# Mutating an antibody Fv against Fusobacterium mortiferum MalR

The target was the putative regulatory protein MalR: MIDLERKNKYKCSIEYTLSFMGGKWKPIILWHLGTEGIHRYGELKRKLDGITHKMLAQQLKELADDNLIIRKEYPQVPPKVEYSITEKGMGLMEILNLMHKWGQEN

The starting Fv, with heavy (HC) and light (LC) chains each numbered sequentially: VH: QVQLVQSGAEVKKPGASVKVSCKASGYTFTDHYMNWVRQATGQGLEWMGWMSPKDGKAGYAQKFQGRVTMTRNTSISTAYMELSSLRSEDTAVYYCARSTSDEEFYDDYFMDVWGQGTTVTVSS VL: QSVLTQPPSVSAAPGQKVTISCSGSSSLLGRNGVYWYQQLPGTAPKLLIYSDNKRSSGIPDRFSGSKSGTSATLGITGLQTGDEADYYCGTTDYGETTKVVFGGGTKLTVL

All structures and binding effects here came from computation rather than measurement.

## HC F105Y + LC N32D

The HC F105Y + LC N32D variant, modelled with the target, seemed to bind about as well as the starting Fv, which remained the working design. HC Y105 packed against target Y41 and A57, where phenylalanine had only grazed Y41. LC D32 turned a hydrogen bond to target R40 into a salt bridge, but HC D107 lost its own bridge to R40, possibly cancelling the gain.

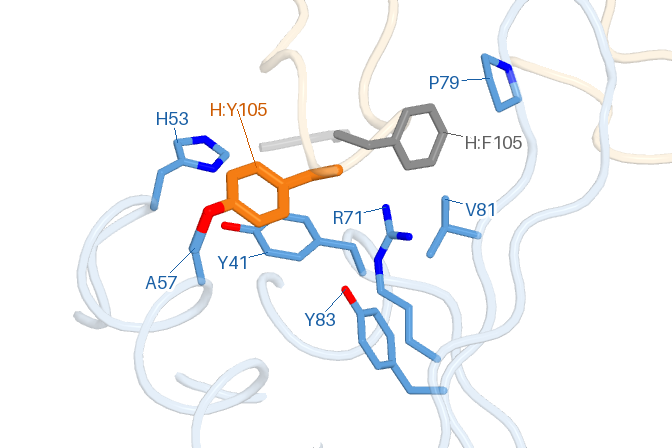
HC F105Y near target Y41 and A57, with the old side chain gray, the new one orange and target residues blue. Dashes in these pictures mark polar contacts in a single prediction; the text counts only contacts that most of the models share.

## HC Y106F + LC R31Y

Per the model, binding after HC Y106F + LC R31Y moved downward. HC residue 106 left target H53 for P79 and V81. LC Y31 kept the backbone hydrogen bonds to target R40 and R46 but, being uncharged, could not replace the salt bridge to E43. LC G95 also lost its hydrogen bond to target Q76.

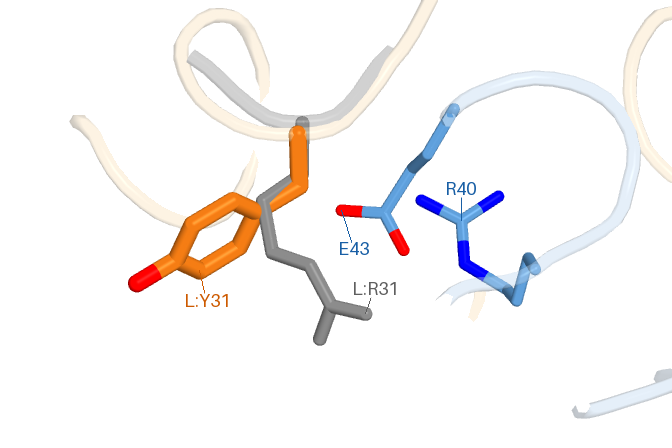
LC R31Y beside target R40 and E43.

## HC Y106G + LC T98I

The call for HC Y106G + LC T98I: predicted binding was roughly flat. Glycine gave up the packing on target H53, while isoleucine lay against target Q76 and P78 without threonine's hydrogen bonds. Neighbours may have compensated, as HC E103 reached target H53 and HC D102 paired with target K45.

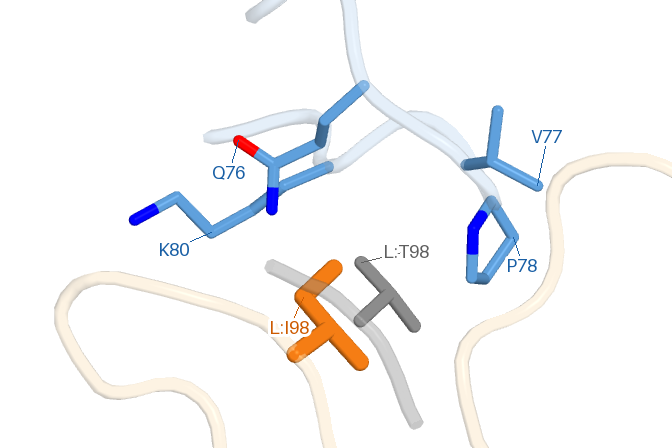
LC T98I beside target Q76 and P78.

## HC F105M + LC N32W

The HC F105M + LC N32W form was predicted to grip the target far less tightly. No reliable pose emerged, so contacts could not explain the drop. Tryptophan may have been too bulky where LC N32 had hydrogen-bonded to target R40, but neither mutation was tried alone.

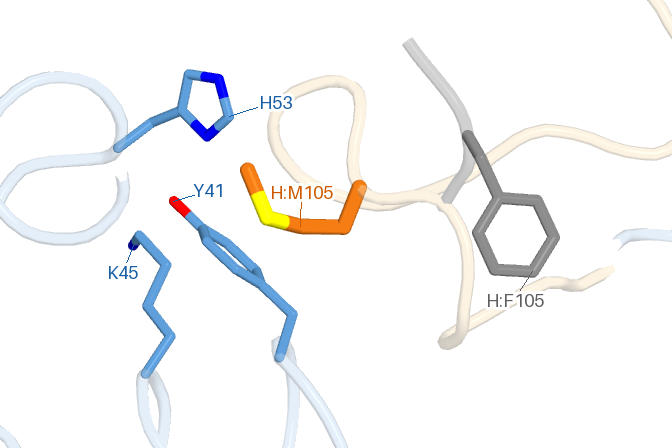
HC F105M near target Y41, K45 and H53, with the old binder overlaid on the new pose.

## HC K57L + F105Y + Y106G

In the modelled complex, HC K57L + F105Y + Y106G seemed to make little difference to binding. HC residue 57 still only brushed target V77. HC Y105 and E104 took over target H53 from HC Y106, adding backbone hydrogen bonds. That gain was perhaps offset by HC W50 losing its hold on target V77.

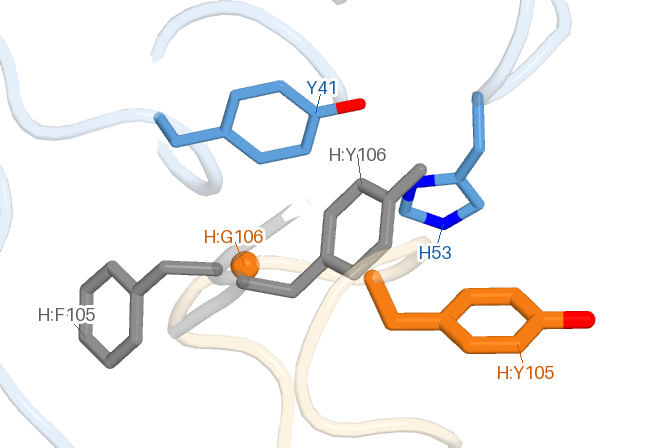
HC F105Y + Y106G near target Y41 and H53, with the old binder overlaid on the new pose.

## HC F105V + LC Y94D

After HC F105V + LC Y94D, computed binding fell. HC V105 made only glancing contact. LC D94 gained a salt bridge to target R40 but gave up the ring's packing against R40 and K80. The pose shifted, and LC R31 and N32 lost their hydrogen bonds to target R40, suggesting that charge alone was a poor substitute for the tyrosine's fit.

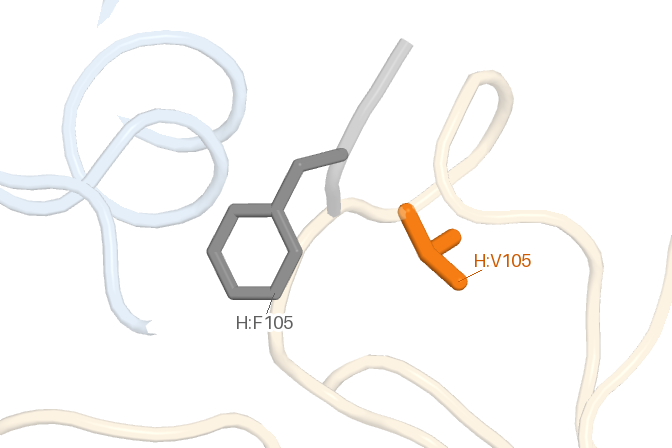
HC F105V, with the old binder overlaid on the new pose.

## HC A58V + LC T98Y

For HC A58V + LC T98Y, the prediction was essentially unchanged binding. HC V58 had no lasting target contact. LC Y98 still rested on target P78 but lost the hydrogen bonds to Q76 and the P78 backbone. As with isoleucine, those bonds looked dispensable.

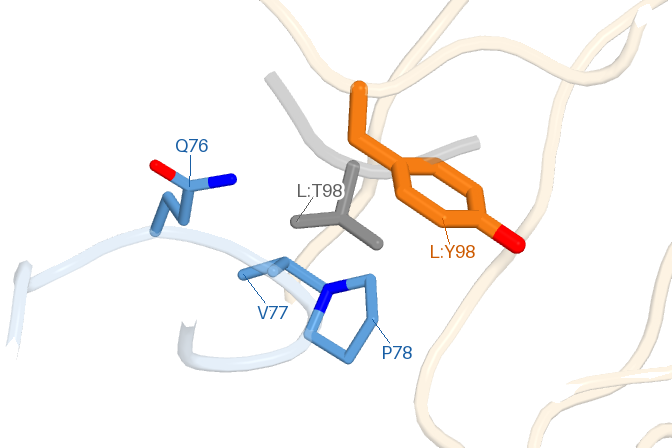
LC T98Y beside target Q76, V77 and P78.

## HC T100N + Y106I

The HC T100N + Y106I form was expected to hold on about as tightly as the working design. HC residue 100 made no steady contact either way. HC I106 packed against target Y41 and K45 instead of H53, which HC E103 and E104 picked up. This stretch of CDR-H3 apparently had several comparable arrangements.

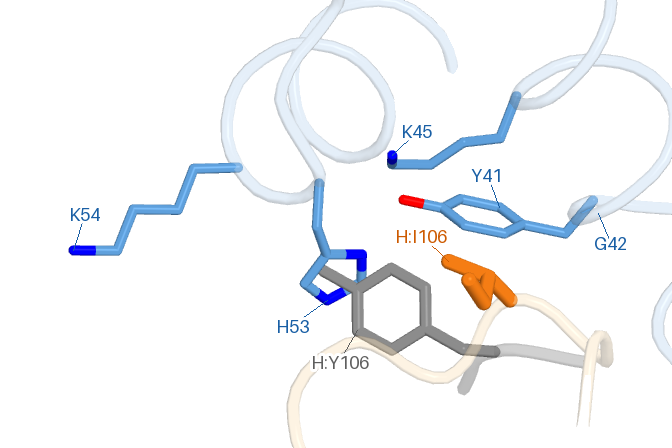
HC Y106I near target Y41, K45 and H53.

## HC Y109V + LC R31Q + LC D52Q

Modelled on the target, HC Y109V + LC R31Q + LC D52Q seemed much the same as a binder. Valine lost the packing on target P78, LC Q31 lost the salt bridge to target E43, and LC residue 52 stayed at the fringe of target R46. New packing by HC E104 and F105 may have compensated. Losing the bridge to target E43 was therefore not always costly.

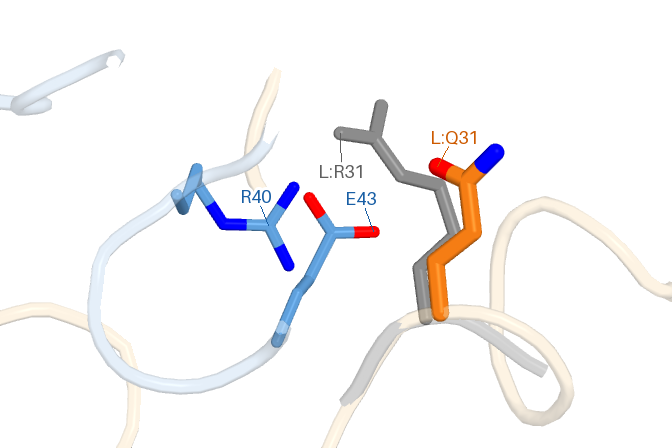
LC R31Q beside target R40 and E43.

## LC G95T + T98N

Per the model, LC G95T + T98N probably moved binding downward. LC residue 95 lost its backbone hydrogen bond to target Q76, and LC N98 engaged target V77 instead of Q76 and P78 in a shifted pose. Glycine may have allowed a loop shape that branched threonine disfavored.

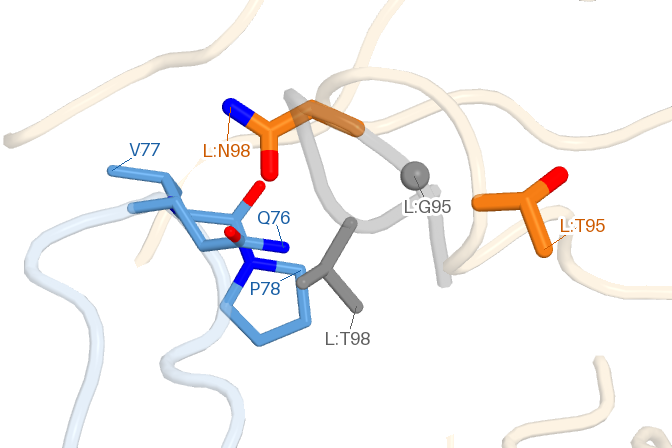
LC G95T + T98N beside target Q76, V77 and P78.

## HC F105Y + Y106R

The call for HC F105Y + Y106R: predicted binding was slightly up, and this became the working design. The contacts explained little, since HC Y105 had no steady partner and HC R106 gave up target H53 to graze Y41. HC D108 gained a salt bridge to target R46, but that had also appeared in variants that did not improve.

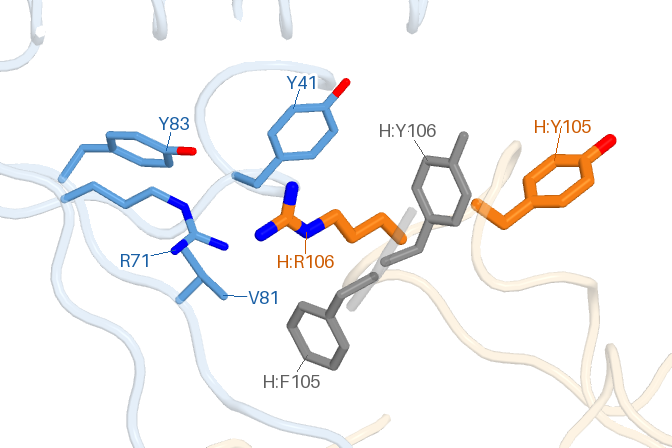
HC F105Y + Y106R near target Y41, with the old binder overlaid on the new pose.

## HC Y33W + HC R106I + LC N32Q

The HC Y33W + HC R106I + LC N32Q form had a far weaker predicted grip, with no dependable pose to interpret. Larger side chains may have disturbed HC Y33's contact with target P78 or LC N32's with target R40. Isoleucine at HC 106 had been tolerated earlier, making it a less likely cause.

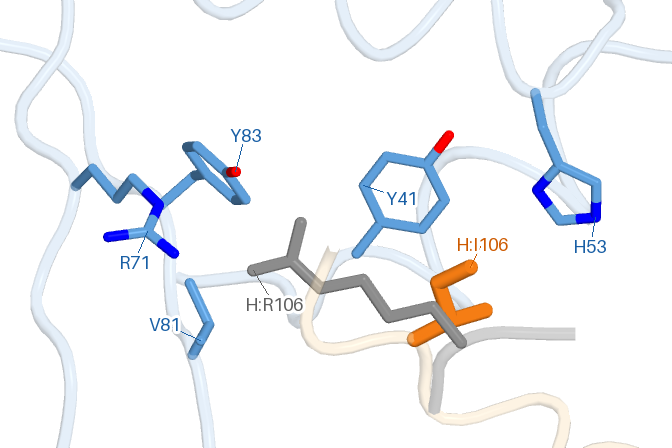
HC R106I near target Y41 and H53.

## HC S99L + T100V + Y109F

The HC S99L + T100V + Y109F variant was modelled as a stronger binder, and all three mutations were carried forward. HC F109 kept the packing on target P78 without a hydroxyl, while HC L99 and V100 made no steady target contact. The benefit may have come through loop shape, since HC E104 and Y105 now packed against target K45, with E104 adding a salt bridge. LC R31 also lost a like-charge approach to target R40, though LC R31 and T98 each gave up a hydrogen bond.

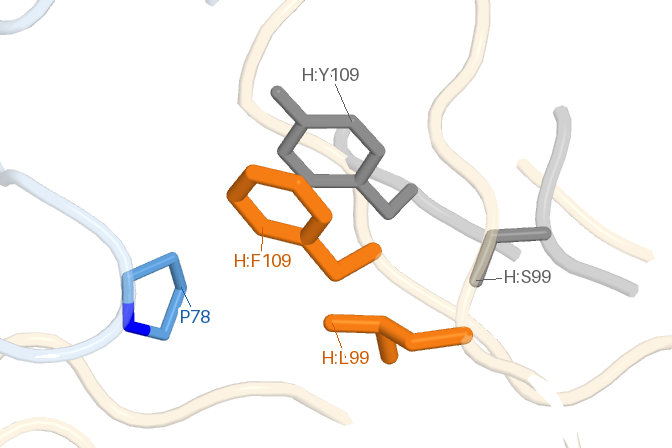
HC S99L + Y109F beside target P78.

## HC Y33V

After HC Y33V alone, computed binding moved upward, and the mutation joined the working design. Tyrosine had covered target V77 and P78, whereas valine touched only V77. However, HC S52 now packed against target V77 and HC L99 against target P78. The smaller side chain plausibly let its neighbours close around this nonpolar loop.

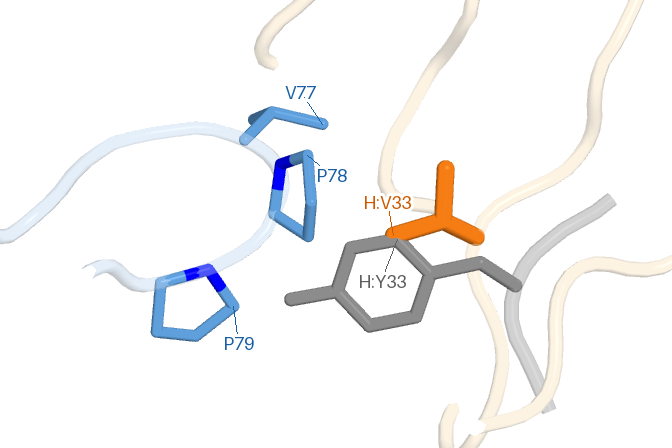
HC Y33V beside target V77, P78 and P79.

## HC R106G + D108Y

For HC R106G + D108Y, the prediction was sharply reduced binding. Glycine removed the packing that HC R106 by now made on target Y41, and tyrosine replaced the salt bridge to target R46 with packing alone. The pose shifted, and HC V33 and W50 lost contacts at target V77 and P78. Glycine at HC 106 had been tolerated in earlier backgrounds, so the lost aspartate was the likelier cause.

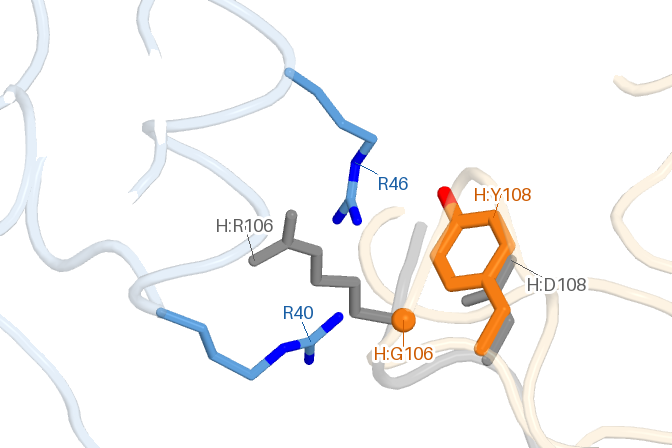
HC R106G + D108Y near target R40 and R46, with the old binder overlaid on the new pose.

## HC W50S + LC N32F

The HC W50S + LC N32F form was predicted to hold the target far more loosely. Tryptophan had packed against target V77 and P78 and hydrogen-bonded to the V77 backbone, while serine hardly reached V77. LC F32 lay against target R40 without asparagine's hydrogen bond. Either loss could have driven the result.

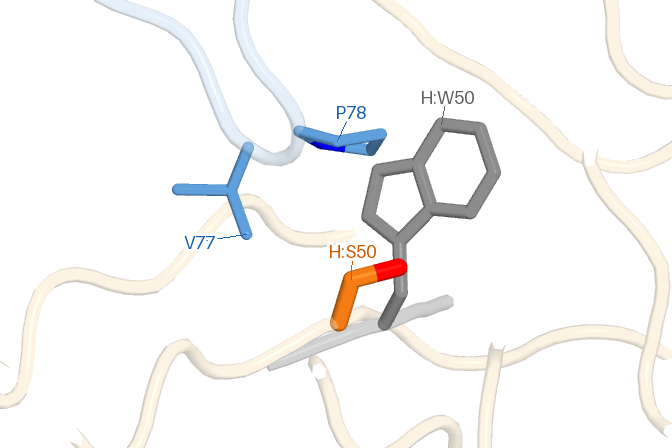
HC W50S beside target V77 and P78.

## HC K57R + LC Y94W

The HC K57R + LC Y94W variant seemed a weaker binder in the model and was not kept. Both residues gained contacts: HC R57 hydrogen-bonded to the target P75 backbone and packed on V77, and LC W94 added target P79 to R40 and K80. But HC Y105 lost its packing and backbone hydrogen bond at target G42, so the extra bulk may have unsettled CDR-H3.

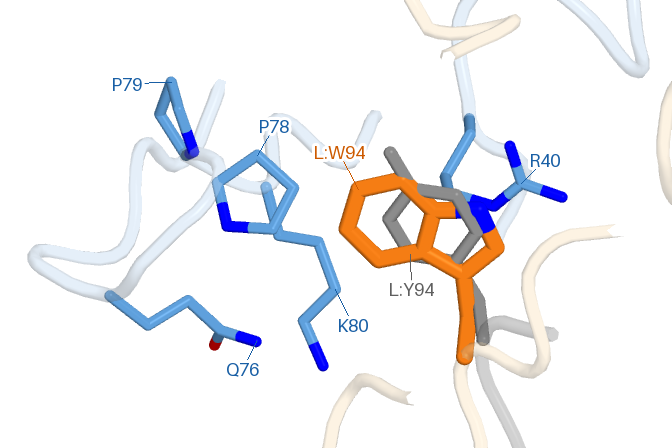
LC Y94W beside target R40, P79 and K80.

## The final design and what the predictions favored

The best design carried HC Y33V + S99L + T100V + F105Y + Y106R + Y109F and an unchanged LC. It was predicted to bind far better than the start, with moderate confidence in the modelled interface.

Final sequence: VH: QVQLVQSGAEVKKPGASVKVSCKASGYTFTDHVMNWVRQATGQGLEWMGWMSPKDGKAGYAQKFQGRVTMTRNTSISTAYMELSSLRSEDTAVYYCARLVSDEEYRDDFFMDVWGQGTTVTVSS VL: QSVLTQPPSVSAAPGQKVTISCSGSSSLLGRNGVYWYQQLPGTAPKLLIYSDNKRSSGIPDRFSGSKSGTSATLGITGLQTGDEADYYCGTTDYGETTKVVFGGGTKLTVL

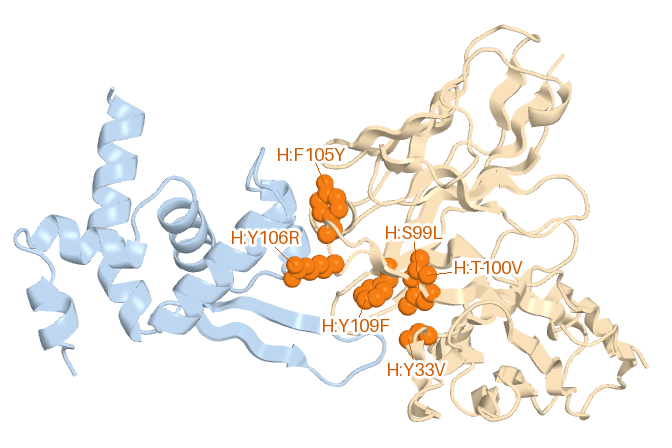
The final complex, with the target pale blue, the binder pale orange and mutated side chains as orange spheres.

At target V77 and P78, the predictions favored a snug, mostly nonpolar pocket: HC W50 for packing and a hydrogen bond, small HC V33 and S52, and hydrophobic HC L99 and F109. At the target's basic patch they favored acids, with HC D107 on target R40, HC E104 on target K45, and HC D108 and LC D52 on target R46. Target R40 also suited a small polar residue at LC 32 and tyrosine at LC 94. HC Y105 and R106 packed along the target helix starting at Y41, although HC 106, like LC 98, accepted varied side chains.

The predictions argued against enlarging LC N32, shrinking HC W50, removing the charge of HC D108, and replacing LC Y94 or, less certainly, LC G95. Each of those warnings came from combined mutations, so none was pinned to one position alone.